Biochemist: The target is a stretch of human spectrin beta chain, non-erythrocytic 5 (SPTBN5): TPTMEGSLEFKQHLLPGGRQPSSSSWDSCRGNLQGSSLSLFLDERMAAEKVASIALLDLTGARCERLRGRHGRKHTFSLRLTSGAEILFAAPSEEQAESWWRALGSTAA

The starting nanobody is: EVQVVESGGGLVQPGGSLRLSCAASGFSLSTSGVGMGWYRQAPGNQHERVAIITSGGYTNYPDSVKGRFTISRDNAKNTGYLQMNSLKSEDTAVYYCATRVDYTFSAFWDYWGQGTQVTVSS

This is the structural model for those sequences.
Amino acid sequence: TPTMEGSLEFKQHLLPGGRQPSSSSWDSCRGNLQGSSLSLFLDERMAAEKVASIALLDLTGARCERLRGRHGRKHTFSLRLTSGAEILFAAPSEEQAESWWRALGSTAA
Amino acid sequence: EVQVVESGGGLVQPGGSLRLSCAASGFSLSTSGVGMGWYRQAPGNQHERVAIITSGGYTNYPDSVKGRFTISRDNAKNTGYLQMNSLKSEDTAVYYCATRVDYTFSAFWDYWGQGTQVTVSS
Repeated sequence: TPTMEGSLEFKQHLLPGGRQPSSSSWDSCRGNLQGSSLSLFLDERMAAEKVASIALLDLTGARCERLRGRHGRKHTFSLRLTSGAEILFAAPSEEQAESWWRALGSTAA
Repeated sequence: EVQVVESGGGLVQPGGSLRLSCAASGFSLSTSGVGMGWYRQAPGNQHERVAIITSGGYTNYPDSVKGRFTISRDNAKNTGYLQMNSLKSEDTAVYYCATRVDYTFSAFWDYWGQGTQVTVSS
């Protein structure tokens, strides 16, 4: 049973090692948090039919921060992985962003 | 060293076709967990996903290109492809190939190419 699941928008802000991606924009996904792993799926069918996730993020040692009005979205938070990668997320509402932030923060070591 | 290089861009008339290539080096596309995607950016716009293919062969396209674009890969040639048919002026953009080579500890896409220009004009 996932700790948390729901719709998100995401944006690859930094690659591993802190490198800048050649292309970066907001895209939609379904997030699924289980244990210390956050899985991202492109749509409900991908998630429901157990098709491989498009990303499986290890949250061990990660940092999760709430953001304010950045990058063209309102209800945002960031996730910085120990690899140096950084992904920005936007939730459909402030309440959901807060819920994700709490869940991700309690999972990160 | 992991690297991907796009090619096959150019000028094409509306209704035409192009096939873009993404040549991979420093890793094998047949390796478990390796995924590939194509993104595009037109001037003044955000980058847009146009296709992905997972290691298991699952593909996904946004509605703007569904039915017109097909992503594929040829593991023997270590090369991915984007077949673009029925091109429209709105498809004019720089197209980028991206790969994911480290499934468990990486961001969504690990490596990106430098881009190839596609121009659809009368």

How does it sit on the target?

Structural biologist: It has no reliable predicted placement. All structures and outcomes here are computed, with no experimental support. Numbering runs sequentially along each chain, and edits are always to the nanobody.

Biochemist: How does a candidate with threonine in place of Tyr103, in the CDR3 loop, rank against the start?

Structural biologist: About level in predicted binding, so the start remains the current lead. Thr103 only grazes target Leu56.

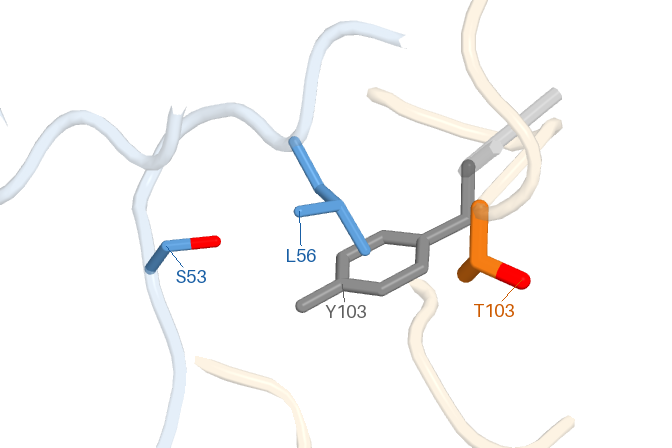
Threonine (orange) in place of Tyr103 (gray), with target Ser53 and Leu56 (blue). Each close-up shows one of several predicted models, with close polar atoms joined by dashes; the text goes by what most predictions agree on, which may be fewer bonds.

Biochemist: Does valine in place of Thr54 in CDR2, with tyrosine in place of Phe105 in CDR3, weaken or strengthen binding?

Structural biologist: Neither; predicted binding is steady, and neither edit is kept. Val54 rests against target Ala52, while Tyr105 merely brushes target Leu56 and Leu81.

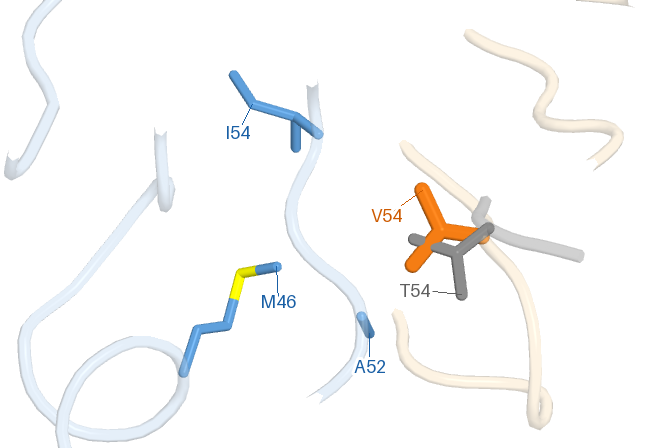
Valine in place of Thr54, with target Met46, Ala52 and Ile54.

Biochemist: With valine in place of Thr54 and, in CDR3, arginine in place of Ser106, is the nanobody less sticky?

Structural biologist: No, it is predicted to be far stickier and becomes the current lead. Val54 meets target Ser53, and Arg106's backbone hydrogen-bonds to target Ser83. That bond needs no positive charge, so arginine's own role is unclear.

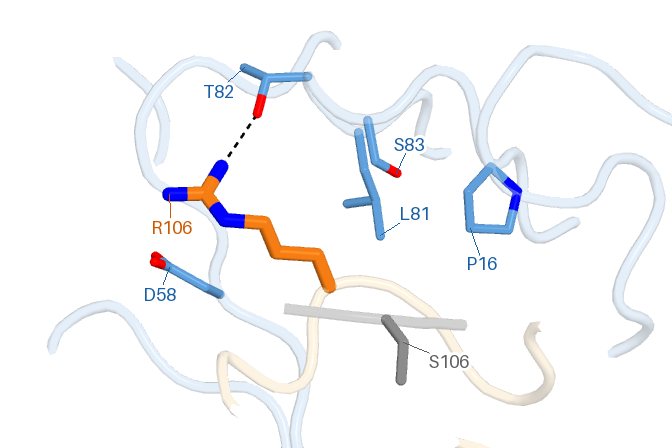
Arginine in place of Ser106, with target Pro16, Asp58 and Ser83.

Biochemist: Take methionine in place of Val54 and histidine in place of Asn60 in CDR2, plus leucine in place of Trp109 and methionine in place of Asp110 in CDR3. Where does that rank?

Structural biologist: Far below the current lead in the predictions, with no dependable placement. The old residues provide packing against target Ser53, Asn60's hydrogen bond to target Asp43, and backbone bonds to target Gln12 and Arg19. No single edit can be blamed.

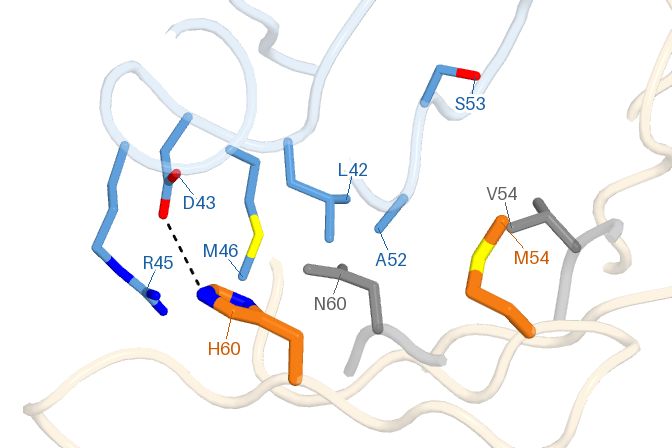
Histidine in place of Asn60 and methionine in place of Val54, with target Leu42, Asp43 and Ser53.

Biochemist: Do threonine in place of Val54 and, in CDR3, threonine in place of Tyr103, serine in place of Arg106 and isoleucine in place of Phe108 weaken or strengthen binding?

Structural biologist: They strengthen predicted binding, and all carry forward. Phe108 contacts target Phe10, Gln12 and Ile54; Ile108 adds target Leu40, Ala55 and Ile87, plus a backbone bond to Gln12. Ser106 keeps the bond to target Ser83, while both threonines make little or no contact.

This candidate differs from the first only by Ile108, which therefore earns the credit for the gain over that design. Its branched side chain probably fits this hydrophobic patch better than a flat ring.

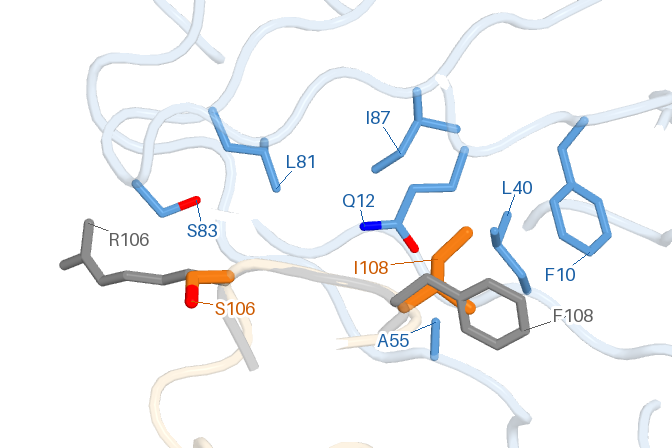
Isoleucine in place of Phe108 and serine in place of Arg106, with target Phe10, Leu40, Ser83 and Ile87.

Biochemist: Suppose CDR2 has methionine in place of Ile52, methionine in place of Tyr58 and serine in place of Asn60, while CDR3 has leucine in place of Phe105 and phenylalanine in place of Ala107. Less sticky?

Structural biologist: Yes, far less by prediction, and its placement becomes uncertain. In the current lead, those CDR2 residues engage target Leu42, Asp43 and their neighbours, Phe105 lies against target Leu56 and Leu57, and Ala107 meets target Pro16. Lost hydrogen bonds or crowding near that proline could be responsible.

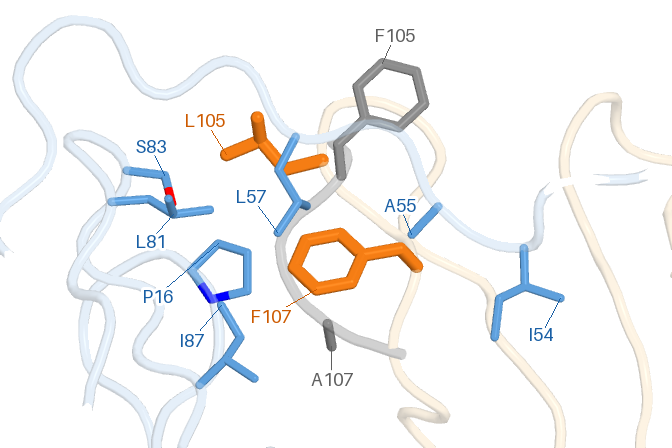
Phenylalanine in place of Ala107 and leucine in place of Phe105, with target Pro16 and Leu57 and the old binder overlaid on the new pose.

Biochemist: Within CDR3, how do glycine in place of Val101, serine in place of Thr104 and histidine in place of Ser106 rank?

Structural biologist: Level with the current lead, as modelled, so they aren't kept. His106 adds packing against target Asp58 and Ser83, perhaps offset by contacts that Phe105 and Ile108 lose. Gly101 and Ser104 hardly engage the target.

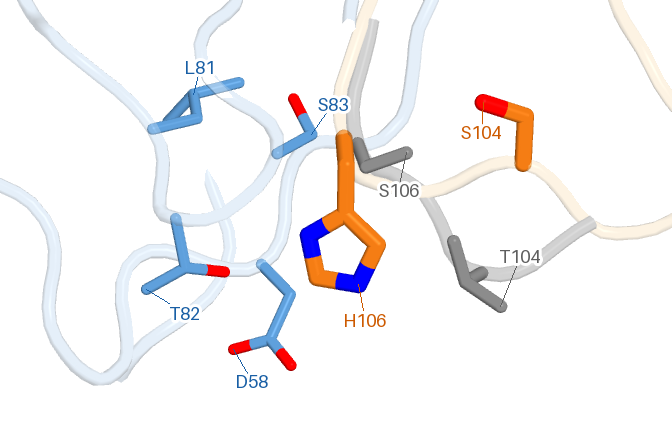
Histidine in place of Ser106 and serine in place of Thr104, with target Asp58 and Ser83.

Biochemist: Does binding weaken or strengthen with isoleucine in place of Asn60, tyrosine in place of Ala107, glutamine in place of Ile108 and valine in place of Asp110?

Structural biologist: Predicted binding weakens greatly, and no convincing arrangement emerges. Plausibly, polar glutamine suits Ile108's hydrophobic patch poorly, tyrosine crowds target Pro16, or Asn60's bond to target Asp43 is missed. These effects can't be separated.

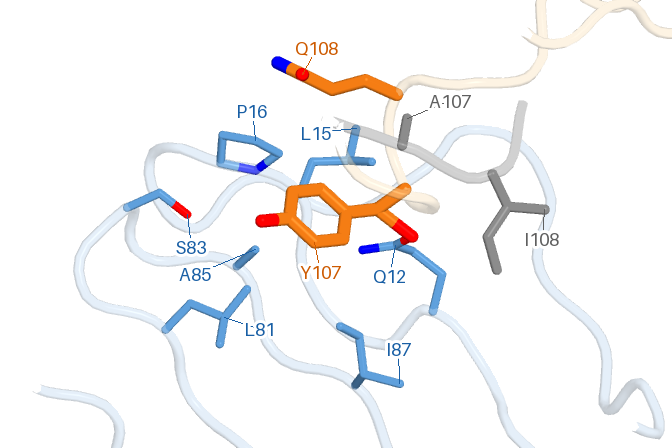
Tyrosine in place of Ala107 and glutamine in place of Ile108, with target Gln12, Pro16 and Ile87 and the old binder overlaid on the new pose.

Biochemist: Consider valine in place of Met36 in CDR1, with valine in place of Thr54, glycine in place of Val101, tyrosine in place of Thr103 and histidine in place of Ser106. Is that less sticky?

Structural biologist: No, it is modelled as far stickier and becomes the current lead. Val54 settles against target Ala52, Tyr103's larger side chain reaches target Pro16 and Ser83, and His106 adds contact with target Asp58. Positions 36 and 101 make no lasting contact before or after. Several of these edits also appear in level candidates, so the combination may matter.

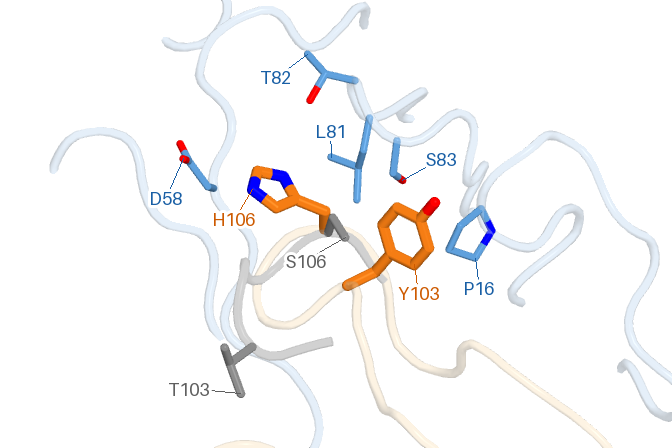
Histidine in place of Ser106 and tyrosine in place of Thr103, with target Pro16, Asp58 and Ser83.

Biochemist: Where does methionine in place of Val34 in CDR1, with threonine in place of Ile52 and threonine in place of Tyr103, rank?

Structural biologist: About level in predicted binding, so the current lead stays. Met34 picks up target Ile54 as Thr52 loosens from it, possibly compensating. Thr103 keeps target Pro16 but loses Ser83, suggesting the ring is dispensable here.

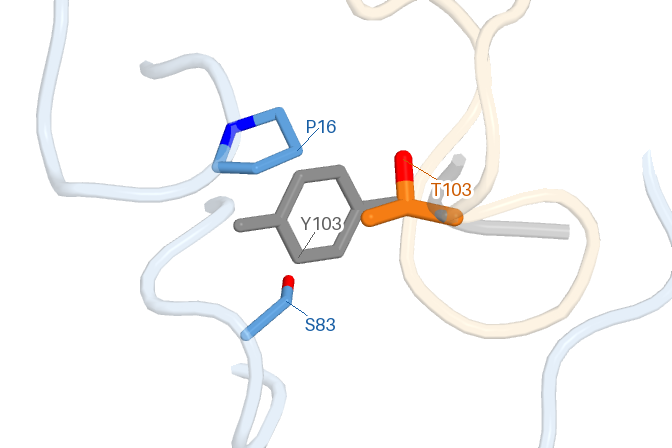
Threonine in place of Tyr103, with target Pro16 and Ser83.

Biochemist: Do threonine in place of Ile52 and tyrosine in place of Phe105 weaken or strengthen binding?

Structural biologist: Neither, by prediction, and they aren't kept. Thr52 still meets target Ile54. Tyr105 adds a backbone-to-backbone bond with target Leu56, while Asn60 loses its bond to target Asp43.

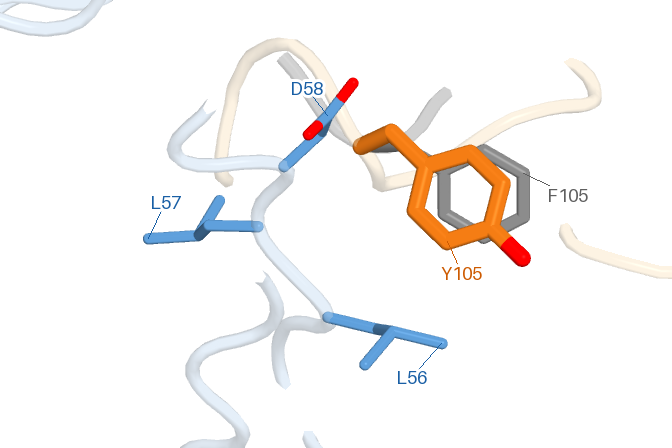
Tyrosine in place of Phe105, with target Leu56, Leu57 and Asp58.

Biochemist: Is it less sticky with tyrosine in place of Phe105 and arginine in place of His106?

Structural biologist: Yes, as modelled, so the current lead stands. Arg106 keeps its backbone bond but trades packing against target Asp58 for Pro16 and Ser83. Since Tyr105 is tolerated in other candidates, arginine may suit this loop less than histidine does, despite featuring in an earlier gain.

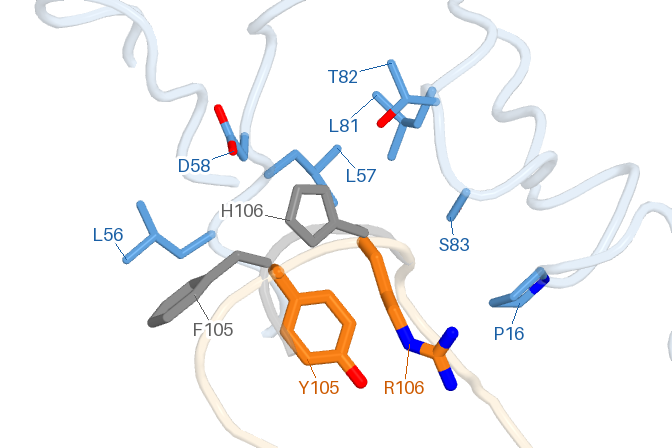
Arginine in place of His106 and tyrosine in place of Phe105, with target Pro16, Leu56, Asp58 and Ser83.

Biochemist: How does serine in place of Gly35, in CDR1, rank?

Structural biologist: Below the current lead in predicted binding. Glycine makes no lasting contact and serine only skims target Ile54, which explains little. Glycine's small size or backbone freedom may help position its neighbours.

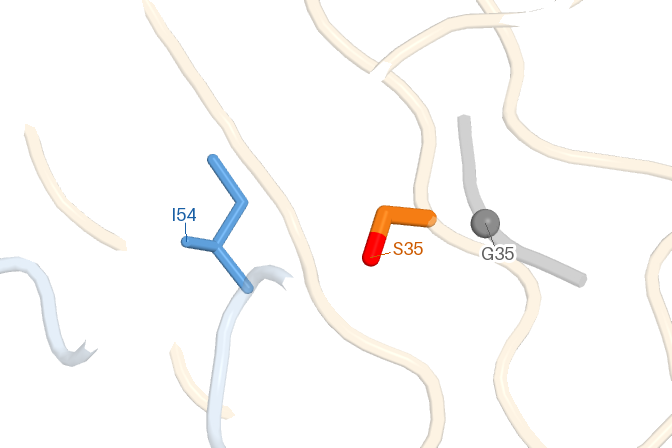
Serine in place of Gly35, with target Ile54.

Biochemist: Do serine in place of Phe105 and glutamate in place of Asp110 weaken or strengthen binding?

Structural biologist: Predicted binding holds steady, and neither is kept. Ser105 loses packing against target Leu56, while Glu110 gains target Pro16. Their backbone bonds to target Asp58 and Arg19 persist, which may explain the tolerance.

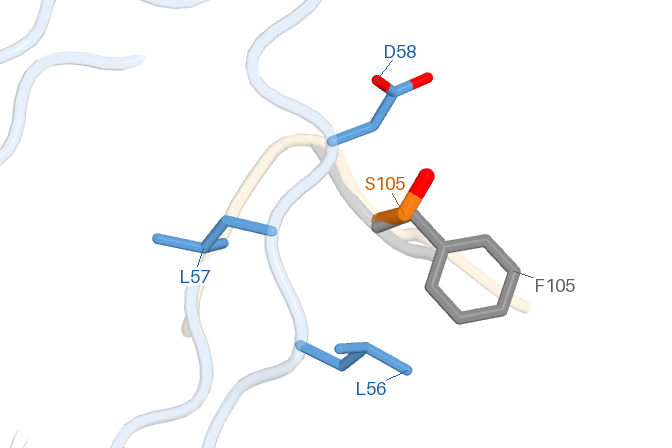
Serine in place of Phe105, with target Leu56, Leu57 and Asp58.

Biochemist: Which design is best overall?

Structural biologist: The one carrying Val36, Val54, Gly101, His106 and Ile108, which has a confidently modelled interface and far better predicted binding than the start: EVQVVESGGGLVQPGGSLRLSCAASGFSLSTSGVGVGWYRQAPGNQHERVAIIVSGGYTNYPDSVKGRFTISRDNAKNTGYLQMNSLKSEDTAVYYCATRGDYTFHAIWDYWGQGTQVTVSS

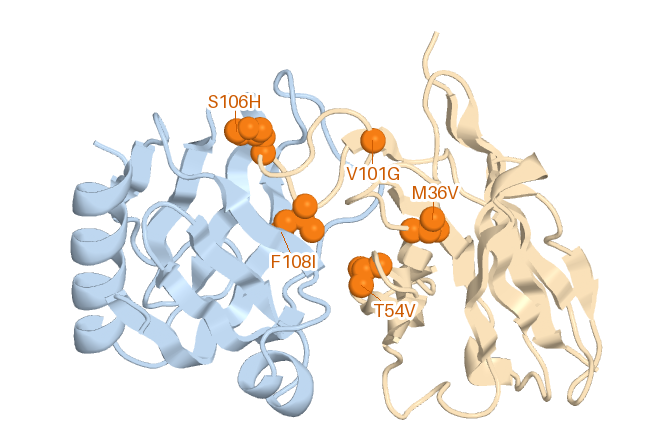
The final complex, with the target pale blue, the nanobody pale orange and side chains differing from the start as orange spheres.

Biochemist: What does this target want from a binder?

Structural biologist: The predictions favor a branched hydrophobic side chain at nanobody position 108, against target Phe10, Ile54 and Ile87. Around it, positions 105, 106, 109 and 110 bond through their backbones; 105 and 110 tolerate some variation, while histidine appears to suit 106.

In CDR2, Val54 and Tyr58 cover target Ala52, and polar Asn60 meets target Leu42 and Asp43. The framework contributes too: Arg49 forms a salt bridge with target Asp27, and aromatic Trp112 lies against target Leu15 and Pro21.

The predictions also favor keeping Gly35. More tentatively, because these edits come in groups, they discourage a bulky ring at 107, a polar residue at 108 and replacing Asn60. All three large losses alter Asn60, though its hydrogen bond can disappear without a net penalty.